Replacing residues in a nanobody against a bacterial 2'-5' RNA ligase superfamily protein

The target is a bacterial protein of the 2'-5' RNA ligase superfamily.

Target sequence: MPAPIGERPRPEARPEPARGEGDGVLFPPDPRSARAGPLHEGRSSTSPLIVTLLLEPEAQERFDRLRAAHFPAERNHLRAHVTLFHALPGEQADAVAGDLADAARRPAFGVAVTGLRLLGRGVAYTLDAPELTALRAGLAAAWEPWLTPQDRQRHAPHVTVQNKVEPAVARALRDRLAAGFVPHRVGARGLGLWRYLGGPWAPVAECAFACTGPPAGTRRGPSRAPP

Starting nanobody, numbered sequentially along the chain: QLQLVESGGGLVQAGGSMRLSCAASGTIFLYVMGWHRQAPGKQRELVAKIVGRRTNYDDSVKGRFTISRDNTKNTVYLQMNSLKVEDTAVYYCAAKPATSTVYSYWGQGTQVTVSS

Predicted starting complex, target first:
């Protein structure tokens, strides 16, 4: 059992130079988002790495719409995301990618969306899944010497849809979203690896979880087969 | 429910080498995997453990034993070199989730006997 690190996630209210909670976005590789030419290899090797949980497309798209609506446009460099680790050593990218591929060799799982939380100057949806807790704890144990103090803290997974606003604006949004909120589940489909570039994130790798296939013995006959 | 099956034990002369294997029924990467041993009349003791790329060894086996794993085969190994009579024991493969302080999954054990 890992030792308790802190009771609460840190608020995400820091100015832009702070390297706090990562705001990475699940992107498929996009030629226009590739910032590296040959000149970036040295700098890329030292830029910190970010690890995220990848959500199924429907949930991702919904959170992206909420973030686009509520995150200040001039400060919003990223899609919605679920950060697992904020700053791993950039020079370890190959090792981290290999470990993520190994960790991803498991069935996909669901994640409960449990409510809303104020971030001081923003709003996030809170998440919970025993599978995610176990997955993140295993990675943290494997990477322990590389963890920053932020990444050693107790992990409280969430999806930020607003930050960098006045506290009264954040409270108004939290209250509005909470009034219509119904607890529900979303699918997690894999793990993402990114480099932090001072605002935007560059994709490094994406490792999909194994698909859950049809129940065994259900592909034939009319009695119990799924479509 | 992770199931663990050891193999590779047997009789070996002092100074010899032996490799134990532990086949797991599922993915082992996110578990802390350990080899424990129990000599007759003694308490079970942790010999070596591995989590991610990190290994730790009991002082009595450092430099002689190496724990490793193959995540694609879900198998953990213990390479034992320079064996001594006092290494004679039943060796157990065990696993625990990283969130636990207790090994929750155990194999049935394999006997290693080191003769002089």
């Amino acid at each position: 059992m890992p030792a308790p690190i802190g009771e609460r996630p840190r608020p995400e209210a820091r100015p832009e130079p702070a390297r706090g909670e990562g705001d990475g976005v699940l992107f498929p590789p996009d030629p226009r988002s590739a910032r590296a030419g040959p000149l970036h290899e040295g700098r890329s090797s030292t830029s910190p790495l970010i690890v995220t949980l990848l959500l199924e497309p429907e949930a991702q798209e919904r959170f992206d719409r909420l973030r686009a609506a509520h995150f200040p446009a001039e400060r919003n460099h990223l899609r919605a995301h679920v950060t697992l680790f904020h700053a791993l050593p950039g020079e370890q990218a190959d090792a981290v990618a290999g470990d993520l591929a190994d960790a991803a060799r498991r069935p996909a799982f669901g994640v409960a969306v449990t409510g809303l939380r104020l971030l001081g100057r923003g709003v996030a949806y809170t998440l919970d899944a025993p599978e995610l807790t176990a997955l993140r704890a295993g990675l943290a144990a494997a990477w322990e010497p590389w963890l920053t103090p932020q990444d050693r803290q107790r992990h409280a997974p969430h999806v930020t849809v607003q930050n960098k606003v006045e506290p009264a604006v954040a409270r108004a949004l939290r209250d509005r979203l909470a009034a219509g909120f119904v607890p529900h589940r979303v699918g997690a489909r894999g793990l993402g690896l990114w480099r932090y570039l001072g605002g935007p994130w560059a994709p490094v790798a994406e490792c999909a979880f194994a698909c859950t296939g049809p129940p065994a013995g259900t592909r034939r006959g009319p009695s119990r087969a799924p479509p | 429910q992770l199931q663990l099956v050891e193999s590779g034990g047997g009789l070996v002369q002092a100074g010899g080498s032996m490799r134990l294997s532990c086949a797991a029924s599922g993915t082992i990467f996110l578990y802390v995997m350990g080899w424990h041993r129990q000599a007759p009349g003694k308490q079970r003791e942790l010999v070596a453990k591995i989590v991610g790329r990190r290994t730790n060894y009991d002082d009595s086996v450092k430099g002689r034993f190496t724990i490793s794993r193959d995540n694609t085969k879900n198998t953990v190994y213990l390479q034992m070199n320079s064996l001594k009579v006092e290494d004679t024991a039943v060796y157990y493969c065990a696993a625990k989730p990283a969130t636990s302080t207790v090994y929750s999954y155990w194999g049935q054990g394999t006997q290693v006997t080191v003769s002089s």

All structures and outcomes here come from computational prediction, not from an assay.

The first step is A98Y, in the binder's CDR3, where the methyl group of A98 rests against A137 in a target helix. Predicted affinity shows a steep decline from the starting design, which remains the reference, meaning the best design so far. The variant cannot be placed on the target reliably, so there are no tyrosine contacts to inspect. A likely explanation is that a gap suited to alanine has too little room for an aromatic ring.

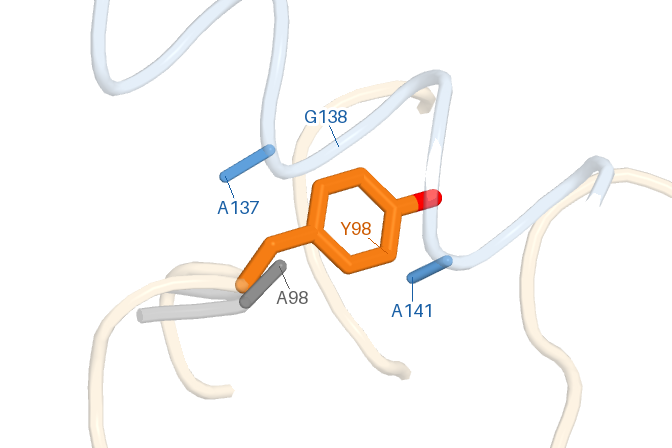
Close-up of A98Y, with the old side chain in gray, the new one in orange and target residues A137, G138 and A141 in blue. Each close-up shows one of several predicted models, with close polar atoms joined by dashes; a bond that most other predictions lack is treated as absent in the text.

The next step combines F29R in CDR1 with A98L. In the reference, binder F29 lies against target D99, D102, A103 and L139, while A98 meets target A137. This variant is predicted to lose much of its affinity, and its position on the target is uncertain. Arginine may disrupt nonpolar packing, and leucine may crowd the helix, but this step cannot separate the two effects.

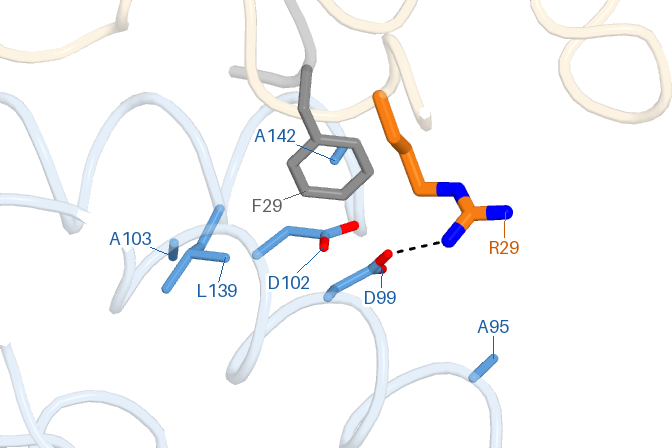
Close-up of F29R with target residues D99, D102, A103 and L139.

The replacement L30V shortens a CDR1 side chain that touches target L135, G138 and L139. Our model suggests that L30V enhances recognition of the target, and the variant becomes the reference. Of those neighbours, valine keeps only L135, so the gain does not come from a wider set of contacts. A compact nonpolar side chain may simply let the loop settle more easily against the helix.

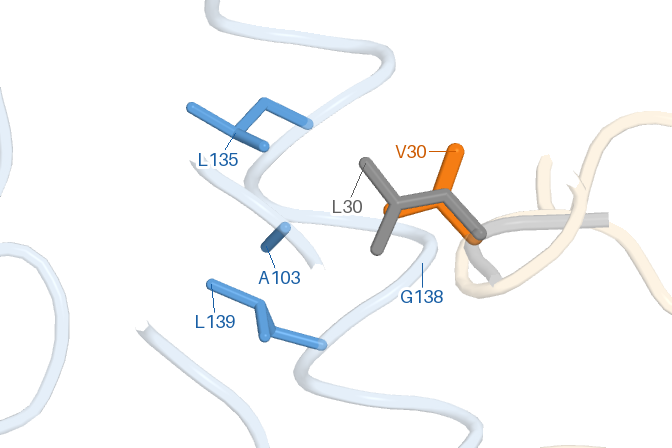
Close-up of L30V with target residues A103, L135, G138 and L139.

With V30 in place, the following step pairs V32I in CDR1 with T101K in CDR3. Neither original residue has a steady contact with the target. Predicted affinity shows a large improvement over the reference, and both replacements are carried forward. The new side chains also lack steady target contacts, so the contacts do not explain the gain. An effect on loop shape or overall charge is possible, but neither replacement can be credited alone.

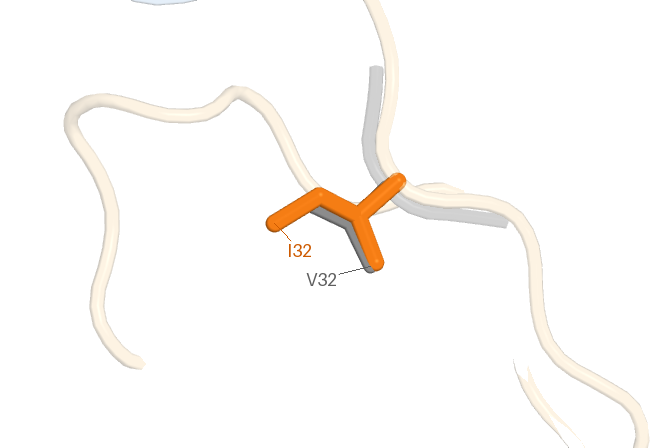
Close-up of V32I, with no target residue near enough to be drawn.

Next come V51A and R54F, both in CDR2. Binder V51 rests on target A141, while R54 hydrogen-bonds to the backbone of A141 and lies against target P145. The variant loses a great deal of predicted affinity and is set aside. Alanine only grazes A141 and A142, and phenylalanine keeps the P145 contact without the hydrogen bond. Looser packing, the missing bond or both could be responsible.

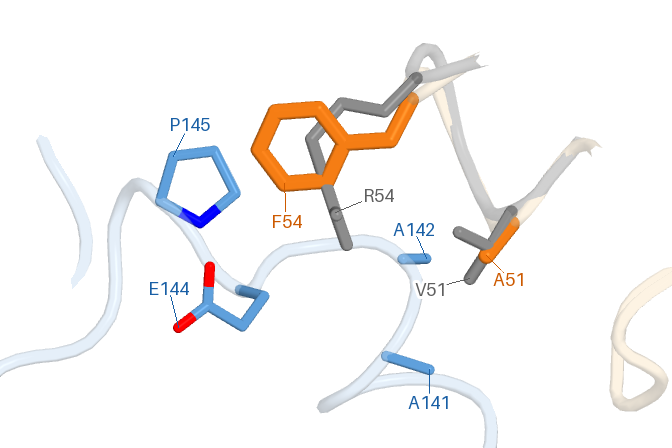
Close-up of V51A and R54F with target residues A141, A142, E144 and P145.

The replacement F29R is now tried alone. In the current reference, the phenylalanine touches target D99, D102, L139 and A142. Our model suggests that F29R severely hinders recognition, so F29 stays. No dependable bound arrangement emerges, showing that this replacement is damaging even without A98L. Nearby aspartates might seem to invite a positive charge, but the site also has nonpolar surface, and arginine probably pays too much for shedding water there.

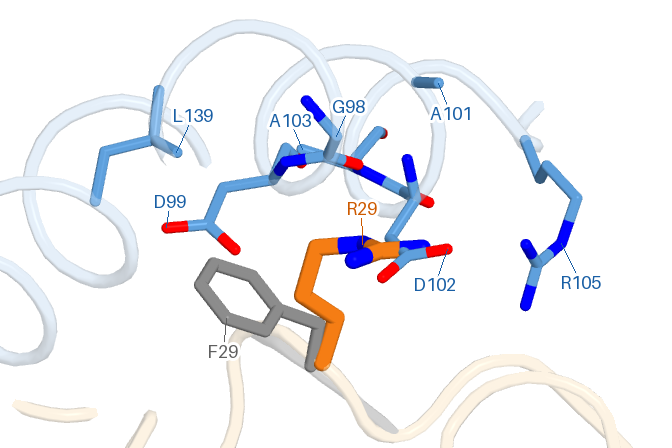
Close-up of F29R, laid onto the earlier design's pose, with target residues D99, D102, A103 and L139.

Another step in CDR1 joins T27E with V30S. Binder T27 hydrogen-bonds to the backbone of target D102 and touches R105, while V30 lies against target A103 in this reference. Computed affinity falls far below that of the reference, and neither replacement is kept. Glutamate finds no steady partner, and serine only brushes target A134 and G138. The binder shifts: its F29 leaves target A142, its V51 picks up that residue, and its R53 gains packing against target D99. Losing a backbone bond and a nonpolar contact together may unseat the loop, though the share of each is unknown.

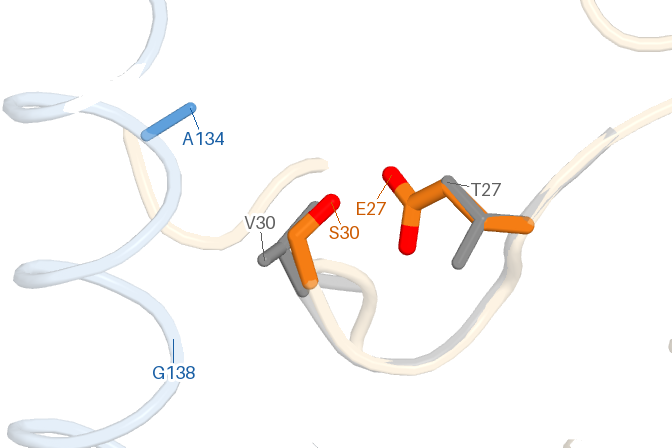
Close-up of T27E and V30S, with the old binder laid onto the new pose, beside target residues A134 and G138.

The replacement R54W exchanges the CDR2 arginine that bonds to the target's A141 backbone and leans on P145. The R54W variant is predicted to lose affinity heavily, leaving the reference unchanged. Tryptophan still meets P145 but does not reproduce the hydrogen bond. Aromatic rings often pack well against proline, yet here that seems a poor substitute for a long, flexible donor that reaches the backbone.

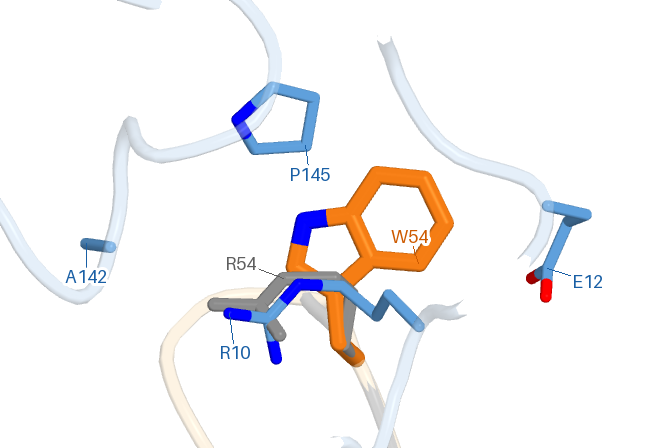
Close-up of R54W, with the old binder laid onto the new pose, beside target residues R10, E12, A142 and P145.

The next replacement, F29I, puts a branched aliphatic side chain where the ring touches target D99, D102, L139 and A142. Our model suggests that F29I enhances recognition, and it joins the reference. Isoleucine sits against D99, D102 and A103, while the binder's framework residue N71 loses its hydrogen bond to D102. The likely advantage is shape: a smaller side chain that is still nonpolar may fit well enough to outweigh that loss.

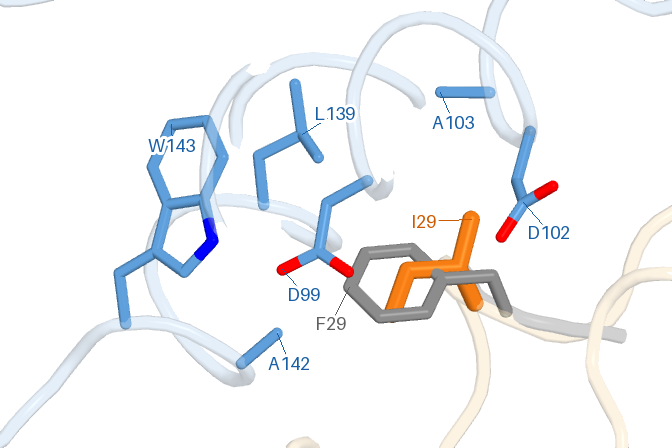
Close-up of F29I with target residues D99, D102, A103, L139 and A142.

In CDR2, N56S replaces an asparagine that has no steady contact with the target. Predicted affinity shows no real departure from the reference, which keeps N56. Serine makes no lasting contact either, so this exchange of small polar residues probably matters little to the interface.

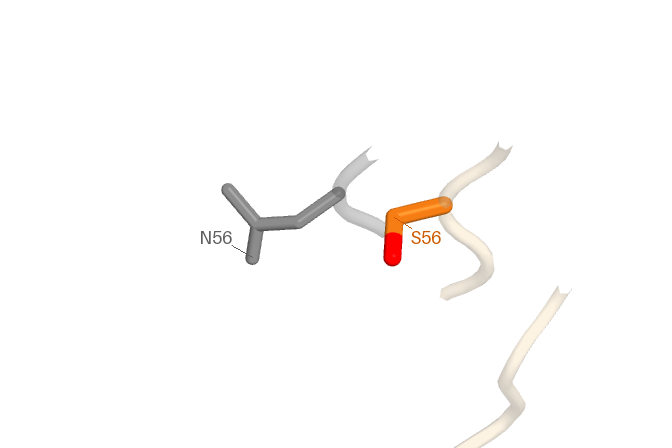
Close-up of N56S, with no target residue near enough to be drawn.

The following step is V30N, at a valine that now rests against target G138. The V30N variant loses much of its predicted affinity and is dropped. Its placement on the target is unresolved. Asparagine is close to valine in size, which points to polarity as the cause: an amide pressed against this largely nonpolar surface would give up water with little in return.

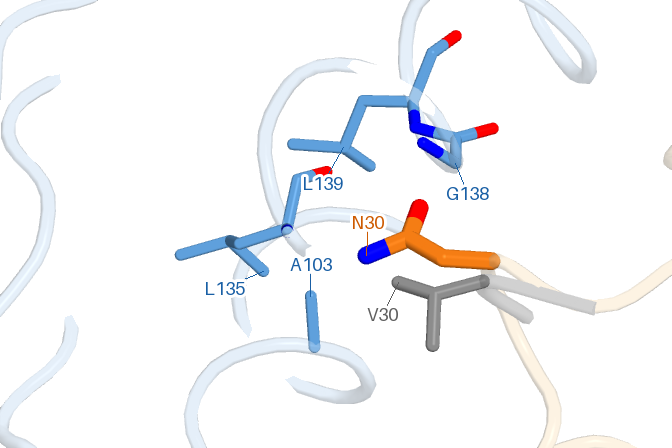
Close-up of V30N, laid onto the earlier design's pose, with target residues A103, L135, G138 and L139.

The replacement R54I returns to the arginine that bonds to the backbone of target A141 and touches P145. Our model suggests that R54I hinders recognition, so arginine is retained. Isoleucine preserves the P145 contact, but its side chain cannot donate a hydrogen bond. Elsewhere, binder T27 switches its hydrogen bond from the backbone of target D102 to that of R105, and binder N71 regains its bond to D102. Each replacement tried at position 54 keeps the proline contact and loses the A141 bond, which suggests that this bond, perhaps along with the charge, is what makes arginine useful.

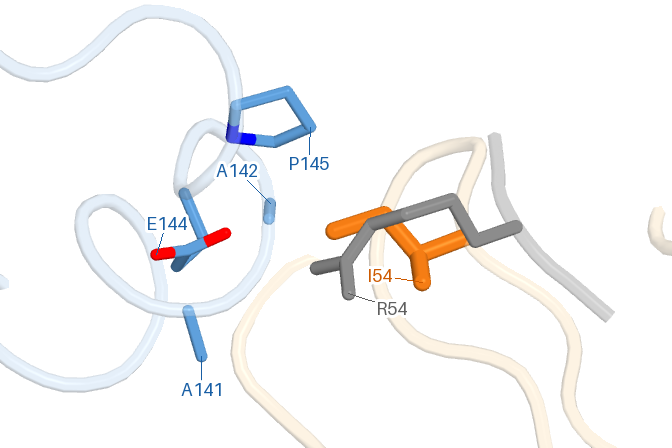
Close-up of R54I with target residues A141, A142, E144 and P145.

Next, I29H puts an imidazole ring where isoleucine meets target D99, D102 and A103. Computed affinity declines sharply from the reference, and I29 stays. The prediction offers no trustworthy arrangement of the complex. Taken with the arginine result, this suggests that position 29 needs nonpolar character despite its acidic neighbours.

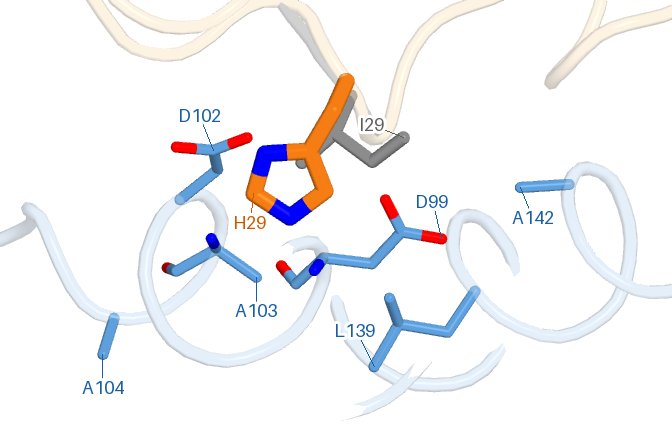
Close-up of I29H, laid onto the earlier design's pose, with target residues D99, D102, A103 and L139.

The replacement V30Y introduces a phenol ring where valine lies against target G138. The V30Y variant is predicted to lose a great deal of affinity and is not kept. Tyrosine touches target A103 and L135 and hydrogen-bonds to the A103 backbone. Binder R53 also gains packing and a backbone hydrogen bond at target A95, but binder T27 loses its bond to the D102 backbone. The bulky ring probably pushes CDR1 out of its preferred position, a reminder that new contacts need not make a better interface.

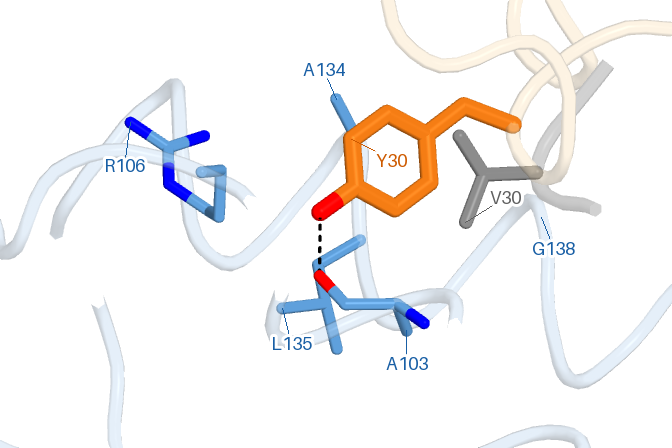
Close-up of V30Y with target residues A103, R106, A134, L135 and G138.

The best design overall carries F29I, L30V, V32I and T101K. Its predicted affinity is far better than that of the starting nanobody, and its interface is modelled with confidence.

Final sequence: QLQLVESGGGLVQAGGSMRLSCAASGTIIVYIMGWHRQAPGKQRELVAKIVGRRTNYDDSVKGRFTISRDNTKNTVYLQMNSLKVEDTAVYYCAAKPATSKVYSYWGQGTQVTVSS

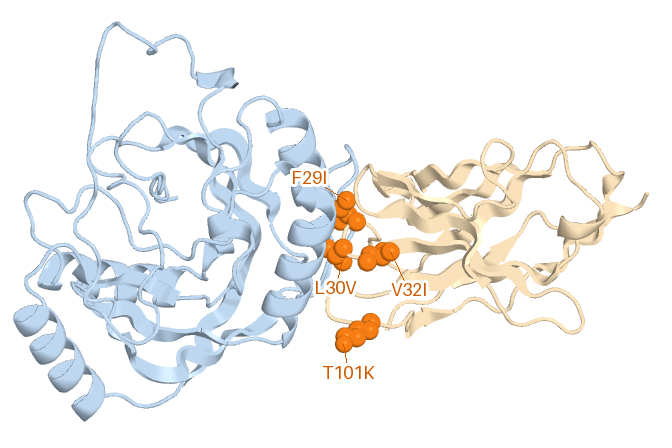
The whole final complex, with the target in pale blue, the binder in pale orange and the side chains that differ from the start as orange spheres.

Against this mostly helical site, the predictions favor branched, nonpolar side chains of modest size in CDR1: isoleucine at binder position 29, against target D99, D102 and A103, and valine at position 30, against target G138. In CDR2 they favor arginine at position 54, which both reaches the target's A141 backbone and covers P145. In CDR3 they favor keeping the small A98 beside target A137. Binder I32 and K101 are favored as a pair, for reasons the contacts do not reveal.

The rest of the modelled interface comes from binder T27 bonding to the target's D102 backbone, V51 resting on target A141, and R53 forming a salt bridge with target D99. The framework asparagines N71 and N74 add hydrogen bonds to target R105. None of these positions is tested alone, so keeping them is a cautious default. The predictions argue against polar or charged residues at position 29, polar or bulky ones at 30, large ones at 98, and hydrophobic substitutes that give up the backbone hydrogen bond at 54.